The site on this target is built around a single tryptophan, the only one in the chain, set on a helical surface with phenylalanines, leucines and a few charged residues around it. The target is a glutathione S-transferase from an oomycete, a member of the enzyme family that attaches glutathione to reactive compounds. The sequence shown may be one domain of the protein.

Target sequence: MAQPQLKLTYFDGKAPTLPFGQVPVLEVDDTVYAQSMAIVRYAAKIAGLYPTDALEALKVDVFSCSLCEIETPFVDFMFLTRDETVKAQKKKVFIEETVPKFLATLEKMAAGRFILGDKLSYADLQFLDVVDNKIKWAFPDFKVDAFPKIAALLSSVKVEPKVAAYLSKQ

The binder was a 79-residue miniprotein with an acidic tail, a long first helix, a small sheet and a short second helix.

Starting binder sequence: DDDDDDDRALIREFLRRNAFLPALLGVTVTMEDTPDGLTVRFRPAKDKDKDKDKDDDDDDELVVFIPADITLEEFAKLQ

This is the structural model for those sequences.
């Protein structure tokens, strides 16, 4: 069925939205929307960027979930840490330990142009988003040069026609 | 009060950057900034093969309104 009906009531109303799942039509409030990976995976299925093979989907979803190891501390220091000294310390751990450890592990596992090898999936796009819109937002001078397979992967993602078109409009 | 202006700028920049992934997956994201807050609209891409009809435009749209006085903590809980 290609025509889901979605209702978003959280920010349009004064009262909190009902717990998700209570209405016959799935309502996506901002709490559910903020845990947006279910929606991203739904959109990826529509776009043909979610694997149909079960093992491939598992590999992609495991990688996508592992990106929360970057996104969670990013949100914490960027939005939730007001004390500048504590924030600076969290940012230092993030760029000196968290990010390099994640990228080193991924570099050992990289097998091709994309996470699945020769097939593009939503997780490659999510990874580019994490690098450009989280890591480089907090650290504009960040470079992936120390990780040549990751650098090649991100370059391959950037030249995909839809990605390149979107980036040229920025 | 200067903190409030910085917080709103941070939220706007986050939303601008967060439009990247939906857009690449075929979800059109538009934002309108008003004194009362930000209105963010999410529309799935329509198939433009022309059999379509303009009778259900608004039913497929998600609208998020982010009030101008939202706190960073409140906003982060939506992520």
């Amino acid at each position: 069925m290609a025509q889901p009906q979605l209702k978003l009531t959280y920010f349009d109303g004064k009262a909190p939205t009902l717990p998700f799942g209570q209405v016959p039509v799935l309502e996506v409030d901002d709490t559910v929307y903020a845990q947006s990976m279910a929606i991203v995976r739904y959109a990826a299925k529509i776009a043909g960027l979610y694997p149909t093979d079960a093992l491939e989907a598992l590999k992609v979803d495991v990688f996508s979930c592992s990106l929360c190891e970057i996104e969670t501390p990013f949100v914490d220091f960027m939005f939730l840490t007001r004390d500048e000294t504590v924030k600076a310390q969290k940012k230092k751990v993030f760029i000196e330990e968290t990010v390099p450890k994640f990228l080193a592990t991924l570099e050992k596992m990289a097998a091709g142009r994309f996470i699945l090898g020769d097939k593009l999936s939503y997780a490659d796009l999510q990874f580019l988003d994490v690098v450009d819109n989280k890591i480089k937002w907090a650290f504009p001078d960040f470079k992936v040069d120390a990780f040549p397979k990751i650098a090649a992967l991100l370059s391959s993602v950037k030249v995909e026609p839809k990605v390149a078109a979107y980036l040229s409009k920025q | 009060d200067d903190d409030d202006d910085d917080d709103r700028a941070l939220i706007r920049e986050f939303l601008r950057r967060n439009a990247f992934l939906p857009a690449l997956l075929g979800v059109t994201v538009t934002m309108e900034d008003t004194p009362d807050g930000l209105t963010v609209r999410f529309r799935p891409a329509k198939d433009k093969d022309k059999d379509k009809d303009k009778d259900d435009d608004d039913d497929d749209e998600l609208v998020v309104f982010i009030p101008a006085d939202i706190t960073l903590e409140e906003f982060a809980k939506l992520q």

In the starting model, the binder's Leu10, Glu13, Phe14 and Arg17 all lay against the target's Trp137. Further along the same helix, Phe20, Leu21, Leu24 and Leu25 covered a greasy groove that included the target's Val40, Leu125, Val163 and Tyr166. At the helix start, Asp3 and Asp7 formed salt bridges with the target's Arg82, and the binder's second helix sat near Phe79 and Leu80. Structures and binding changes alike were computed by a model scoring predicted interfaces, and nothing here was measured. Each round put one or more swaps into the best design so far, called the reference, and a swap was carried forward only if the prediction improved.

The first round tried L72D. Were the binder to take on L72D, the predicted result would be a loss of binding, so the starting design remained the reference. Leu72, on the second helix, rested against the target's Phe79. Asp72 still touched that ring, but the pose moved and Phe14 picked up the target's Phe74. A likely reason is that a charged side chain is a poorer partner for an aromatic ring than a greasy one.

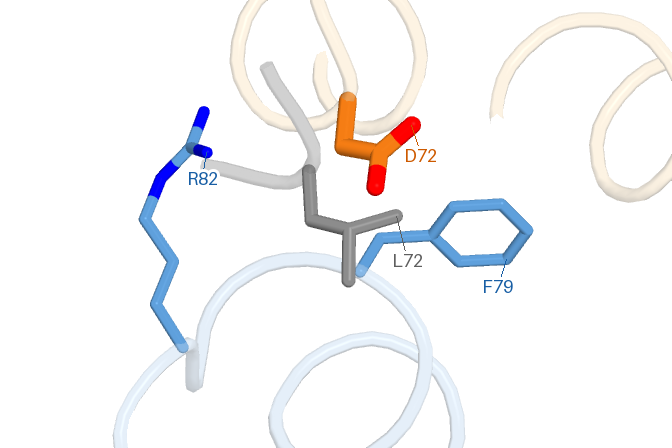
Close-up of L72D, with the old side chain in gray, the new one in orange and the target's Phe79 and Arg82 in blue. Dashes in these pictures mark polar contacts in a single prediction; the discussion ignores those that don't recur across predictions.

The next swap was D3I, near the start of the first helix. Put simply, D3I was predicted to make this binder stick to the target just as before, and the reference did not change. Asp3 had formed a salt bridge with the target's Arg82, while Ile3 held nothing on the target. In the shifted pose, Leu25 gained the target's Leu125 and Leu62 gained Ile39. Asp7 kept its own salt bridge to Arg82, which may be why losing one of the two acids cost so little.

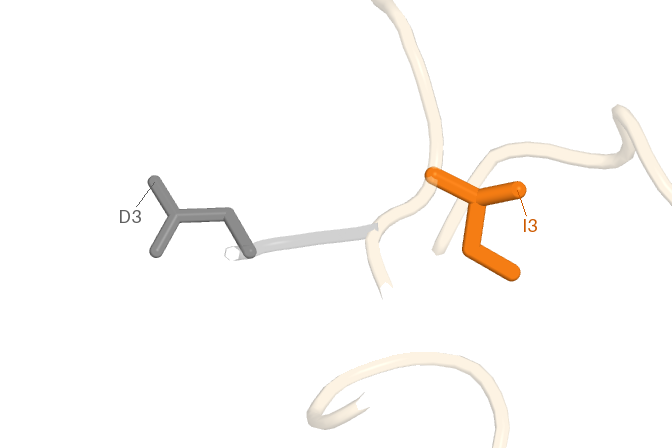
Close-up of D3I, with the old binder laid onto the new pose and no target residue close enough to be drawn.

F14Y came next, in the middle of the first helix. Flagging F14Y: probably tighter than the reference, by prediction, and it became the new reference. Phe14 had sat against the target's Phe79 and Trp137. Tyr14 kept both and added Phe74 and Lys134, in a pose that moved somewhat. Tyrosine keeps the aromatic ring and adds a polar hydroxyl, which plausibly suits a spot where aromatic residues and a lysine meet.

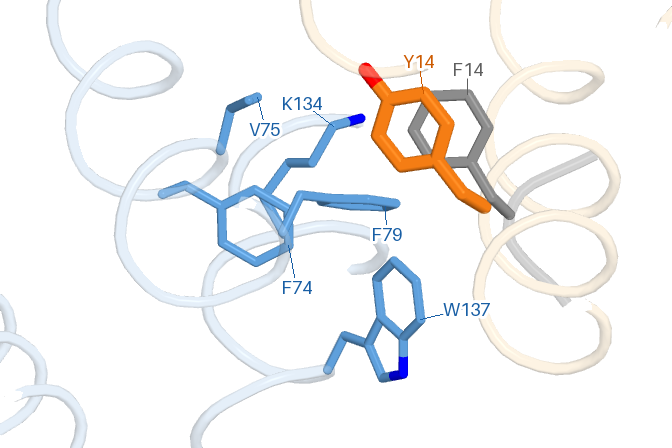
Close-up of F14Y, with the target's Phe74, Val75, Phe79, Lys134 and Trp137.

The following round paired L21E on the first helix with L62I on the third strand. For L21E + L62I, predicted binding to the target was far lower, and the F14Y design stayed the reference. Leu21 had touched the target's Val40, Leu125, Gln126 and Asp129. Glu21 kept only Val40 and Gln126, and its negative charge now lay close to that of Asp129. Ile62 gained a contact with the target's Ile39. The repulsion at position 21 is the likelier burden, though the round could not separate the two swaps.

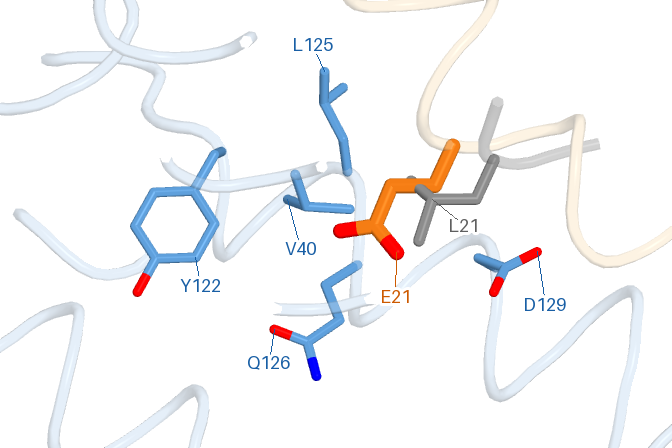
Close-up of L21E, with the target's Val40, Tyr122, Leu125, Gln126 and Asp129.

L25A was tried alone. Were the binder to take on L25A, the predicted result would be a large loss of binding, so it was not kept. Leu25, toward the end of the first helix, had filled a pocket formed by the target's Val40, Ala43, Ala44 and Leu125. Ala25 reached only Ala43. The smaller side chain probably left much of that greasy surface uncovered.

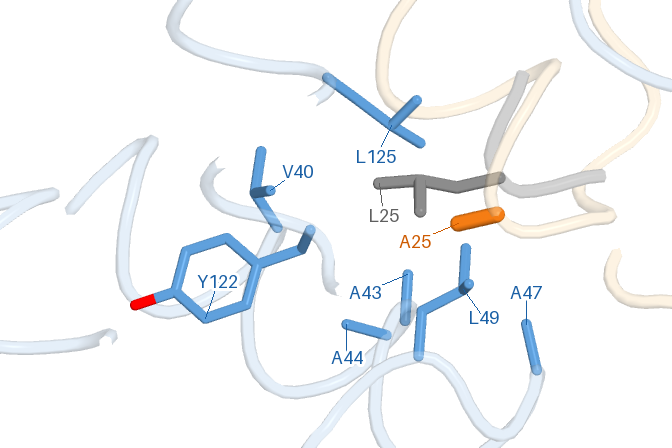
Close-up of L25A, with the target's Val40, Ala43, Ala44, Ala47, Leu49, Tyr122 and Leu125.

Another pair followed, E61L on the third strand and Q79L at the end of the chain. Put simply, E61L + Q79L was predicted to make this binder stick to the target more tightly, and both swaps entered the reference. Neither original side chain had a lasting contact. Leu61 met the target's Ile39, and Leu79 met Val75 and Phe79. Asn18 lost its hydrogen bond to the target's Lys134 as the pose moved. Greasy side chains reaching greasy neighbors would fit the gain, but the two were never tested apart.

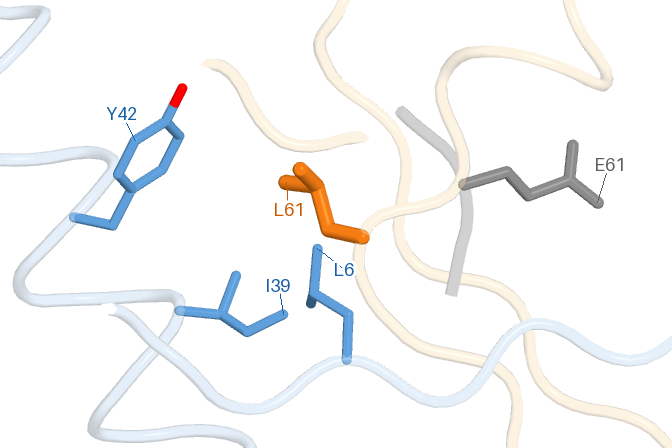
Close-up of E61L, with the old binder laid onto the new pose and the target's Leu6, Ile39 and Tyr42.

D6A in the acidic stretch was then combined with A45P in a loop. Flagging D6A + A45P: probably indistinguishable from the reference, as modelled, and the reference stood. Position 6 touched nothing on the target before or after. Pro45 gained contacts with the target's Ala43 and Ile46, while Leu25 lost its contact with Leu49. The small gain and small loss may simply have offset each other.

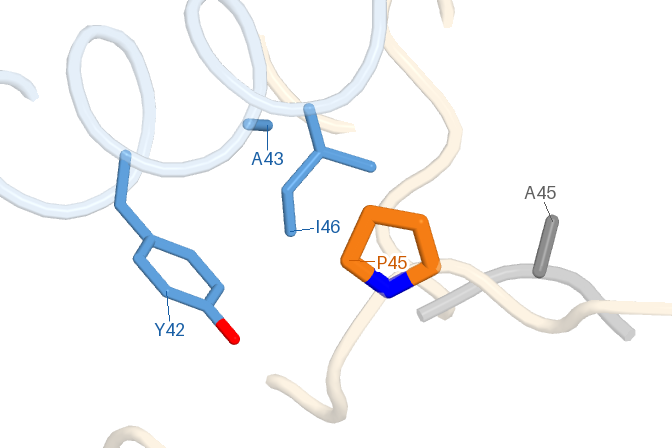
Close-up of A45P, with the target's Tyr42, Ala43 and Ile46.

Four swaps went in together next: N18A and F20M on the first helix, A45P in the loop and V64L on the third strand. For N18A + F20M + A45P + V64L, predicted binding to the target was higher, and the set became the new reference. Met20 kept Phe20's contacts with the target's Leu128, Asp129 and Tyr166 but let go of Leu167. Positions 18 and 45 had no lasting contact either way, and Leu64 lost the one Val64 had made with the target's Val32. Elsewhere, Tyr14 lay against the target's Phe74 and Arg16 gained a hydrogen bond to Gln170, while Leu78 lost a backbone pairing with Tyr33. The contacts do not show which swap mattered.

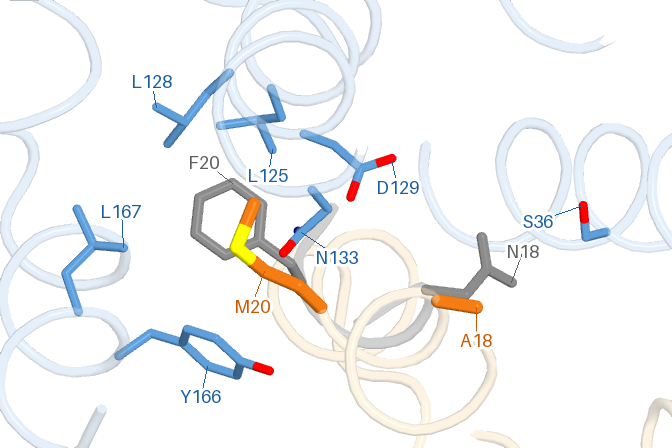
Close-up of F20M and N18A, with the target's Ser36, Leu125, Leu128, Asp129, Asn133, Tyr166 and Leu167.

The round after that returned to position 3 with D3E. Were the binder to take on D3E, the predicted result would be no change in binding, and the reference was left alone. In this reference Asp3 no longer held a lasting contact with the target, and Glu3 did not make one either. The swap also kept the negative charge, so little was there to change.

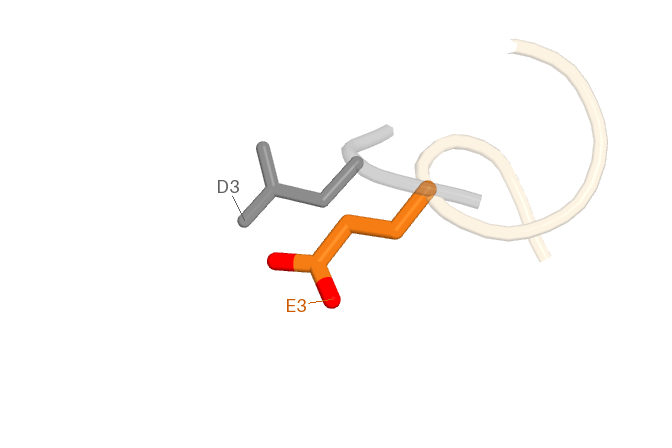
Close-up of D3E, with no target residue close enough to be drawn.

M20F, L24D, L61D and E73D were tried as a set. Put simply, M20F + L24D + L61D + E73D was predicted to make this binder stick to the target much less tightly, and none of it was kept. Phe20 touched the target's Asn133 and Tyr166 but lost Leu128 and Asp129. Leu24 had sat among Leu125, Val163 and Tyr166, with its backbone hydrogen-bonded to Lys162; Asp24 kept only Tyr166. Asp61 lost Ile39 and Tyr42, and Asp73 was left with only faint contact at Phe79 and Leu80. Tyr14 also lost a hydrogen bond to the target's Glu71, and Arg16 lost Gln170. Placing acids where leucines had met greasy residues is a probable cause, though the share of each swap is unknown.

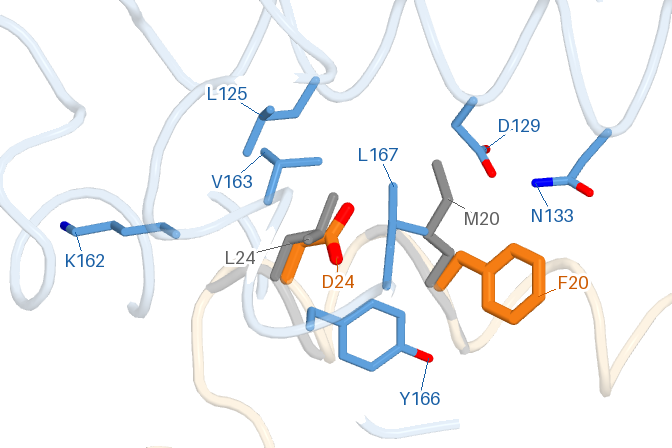
Close-up of M20F and L24D, with the target's Leu125, Asp129, Asn133, Lys162, Val163, Tyr166 and Leu167.

Another set of four combined I11V, Y14D and L24Y on the first helix with F65Y on the third strand. Flagging I11V + Y14D + L24Y + F65Y: probably much looser than the reference, by prediction, so the reference held. Asp14 still reached the target's Phe79 and Trp137 but lost Phe74, Lys134 and the hydrogen bond to Glu71. Tyr24 kept its greasy neighbors and added Leu128, yet the backbone bond to Lys162 was gone. Positions 11 and 65 had little or no contact in either version. Losing the aromatic ring at position 14 plausibly hurt, but four swaps together leave that unproven.

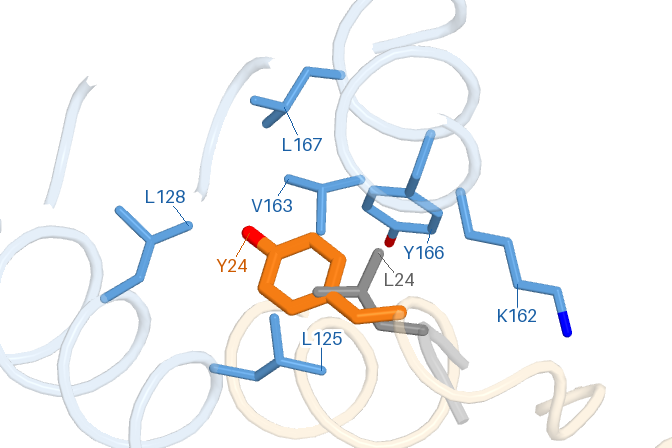
Close-up of L24Y, with the target's Leu125, Leu128, Lys162, Val163, Tyr166 and Leu167.

P67L on the third strand was joined with K77H on the second helix. For P67L + K77H, predicted binding to the target was far lower, and the reference stayed put. Neither original residue had a lasting contact with the target. Leu67 made none, and His77 only grazed Gly21 and Gln22. The damage appeared elsewhere: Leu25 lost the target's Leu125, Leu61 lost Tyr42 and Leu62 lost Ile39. The pose moved, but the contacts do not say which swap moved it.

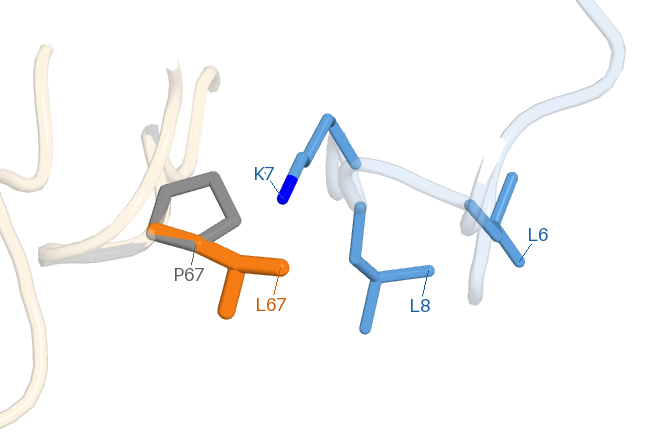
Close-up of P67L, with the old binder laid onto the new pose and the target's Leu6, Lys7 and Leu8.

Position 20 came up again in M20V, paired with F65I. Were the binder to take on M20V + F65I, the predicted result would be a loss of binding, so both were dropped. Val20 kept the target's Tyr166 but lost Leu128 and Asp129. Position 65 touched nothing before or after. Hydrogen bonds from Tyr14 to Glu71, from Arg16 to Gln170 and from Arg17 to the backbone of Asp132 also disappeared. Valine's shorter side chain may cover too little here, although F65I cannot be ruled out as a contributor.

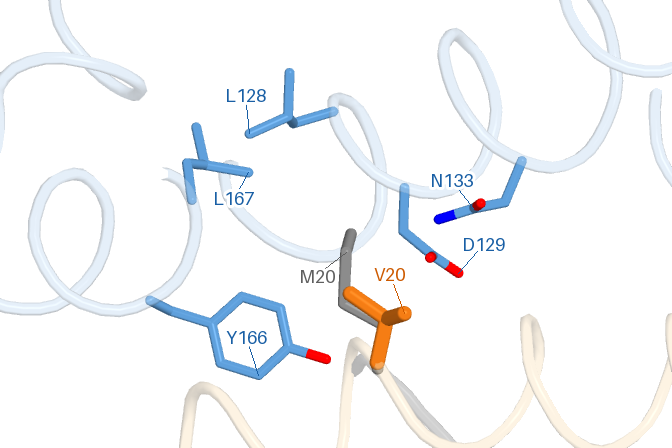
Close-up of M20V, with the target's Leu128, Asp129, Asn133, Tyr166 and Leu167.

D57Y in the acidic loop was combined with P67F on the third strand. Put simply, D57Y + P67F was predicted to make this binder stick to the target much less tightly, and the reference was unchanged. Tyr57 found no contact, and Phe67 reached the target's Gln5. Leu62, Leu64 and Leu78 picked up contacts around the target's Val23 and Val25, but Tyr14 lost Phe74, Leu25 lost Leu125 and Leu61 lost Tyr42. The new contacts evidently did not make up for the old ones in the model, and the cause of the shift remains unclear.

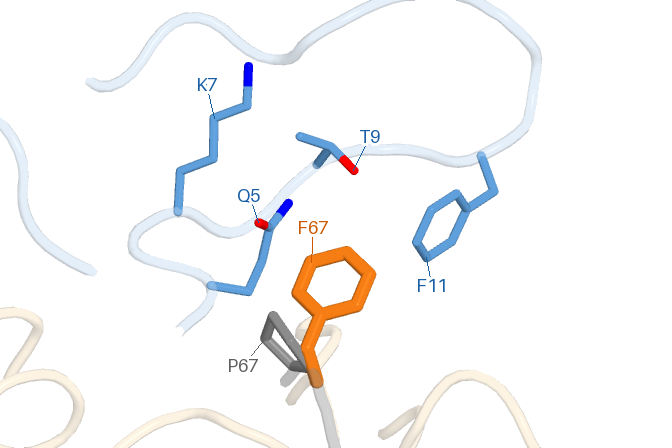
Close-up of P67F, with the old binder laid onto the new pose and the target's Gln5, Lys7, Thr9 and Phe11.

A23E was tried alone on the first helix. Flagging A23E: probably indistinguishable from the reference, as computed, and it was not carried forward. Ala23 lay against the target's Tyr166. Glu23 did the same and added a hydrogen bond to it. The extra bond may have been offset by the cost of placing a charged group beside an aromatic ring.

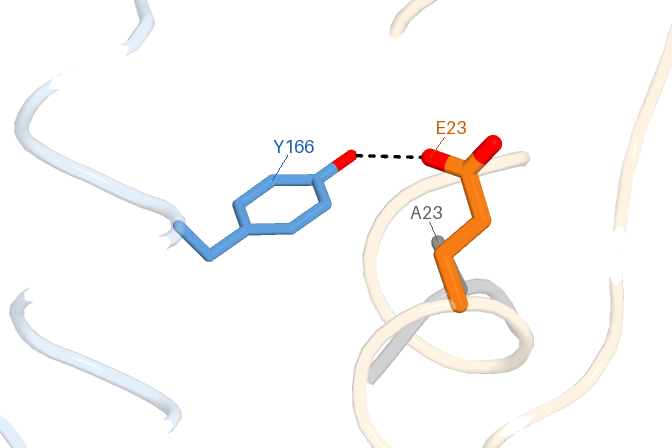
Close-up of A23E, with the target's Tyr166.

K77A revisited the second helix. For K77A, predicted binding to the target was steady, and the reference remained as it was. Neither Lys77 nor Ala77 held a lasting contact. The pose moved and the backbone bond from Leu24 to the target's Lys162 was lost, without a visible penalty. A side chain that touches nothing probably has little to lose.

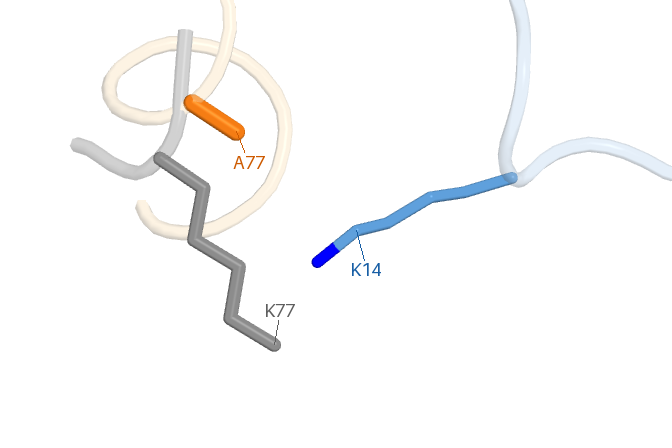
Close-up of K77A, with the target's Lys14.

D1S changed the first residue of the tail. Were the binder to take on D1S, the predicted result would be no change in binding, and the reference was kept. Neither Asp1 nor Ser1 touched the target, so the loss of one charge from a strongly acidic tail probably mattered little.

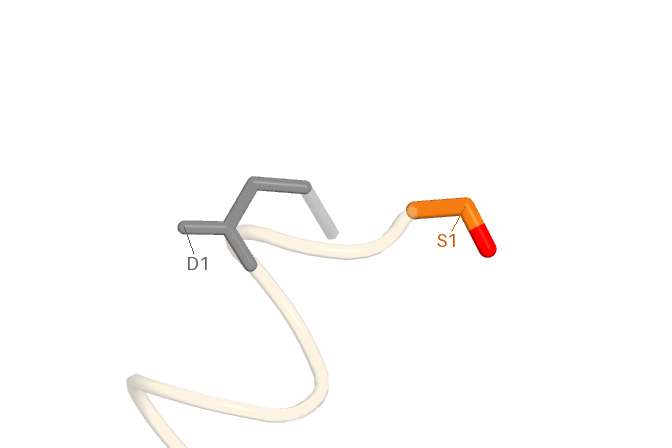
Close-up of D1S, with the old binder laid onto the new pose and no target residue close enough to be drawn.

L21A and A23V were put in together on the first helix. Put simply, L21A + A23V was predicted to make this binder stick to the target less tightly, and neither was kept. Leu21 had held the target's Val40, Leu125, Gln126 and Asp129, while Ala21 held none of them. Val23 still touched Tyr166, as Ala23 had. The lost bulk at position 21 is the likelier reason, though the pair was not split.

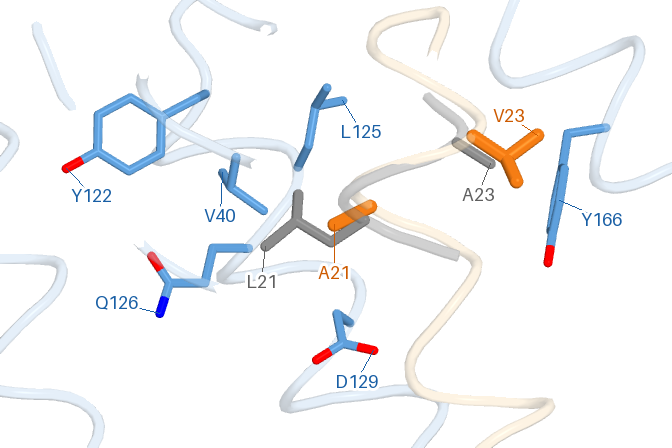
Close-up of L21A and A23V, with the target's Val40, Tyr122, Leu125, Gln126, Asp129 and Tyr166.

The overall best was therefore the reference set by the four-swap round. It carried F14Y, N18A, F20M, A45P, E61L, V64L and Q79L, and was predicted to bind far better than the starting design.

Final binder sequence: DDDDDDDRALIREYLRRAAMLPALLGVTVTMEDTPDGLTVRFRPPKDKDKDKDKDDDDDDLLVLFIPADITLEEFAKLL

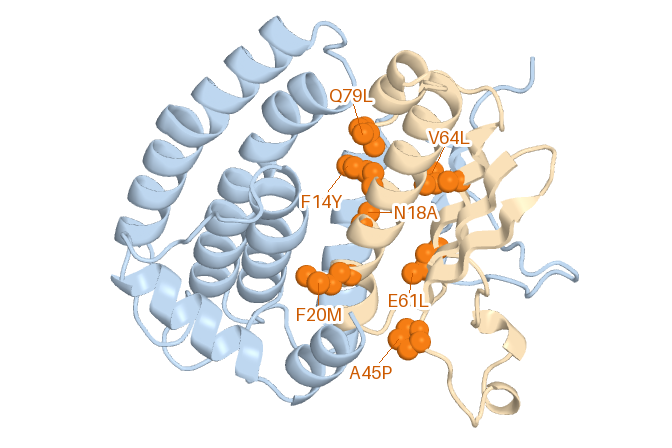
The whole final complex, with the target in pale blue, the binder in pale orange and the side chains that differ from the start as orange spheres.

What this target wants, as far as the predictions go, is a greasy first helix with an aromatic residue near Trp137. The clearest evidence comes from swaps made alone. They favor tyrosine over phenylalanine at binder position 14, a full-sized leucine at 25 to fill the pocket around the target's Val40, Ala43 and Ala44, and leucine rather than aspartate at 72 against Phe79.

Other positions carry more doubt because their swaps were bundled. Leucine looks best at 21, where both glutamate and alanine came with losses, and an acid there sits poorly beside the target's Asp129. Leucine also seems the safe choice at 24, and methionine at 20, where phenylalanine and valine both appeared in weaker sets. Leucines at 61 and 79 helped as a pair, by prediction. Proline at 67 is best left alone, since both replacements came in sets with large predicted losses.

Arg16 and Arg17 supplied hydrogen bonds to the target's Gln170, Asn133 and the backbone of Asp132, and Asp7 supplied a salt bridge to Arg82. None of these three was swapped, so keeping them is a precaution. Positions 1, 3 and 23 tolerated the single swaps tried, as did 77 with alanine, which leaves some room there for other design needs. The main things to avoid are acids facing the greasy groove and small side chains where a leucine fills it.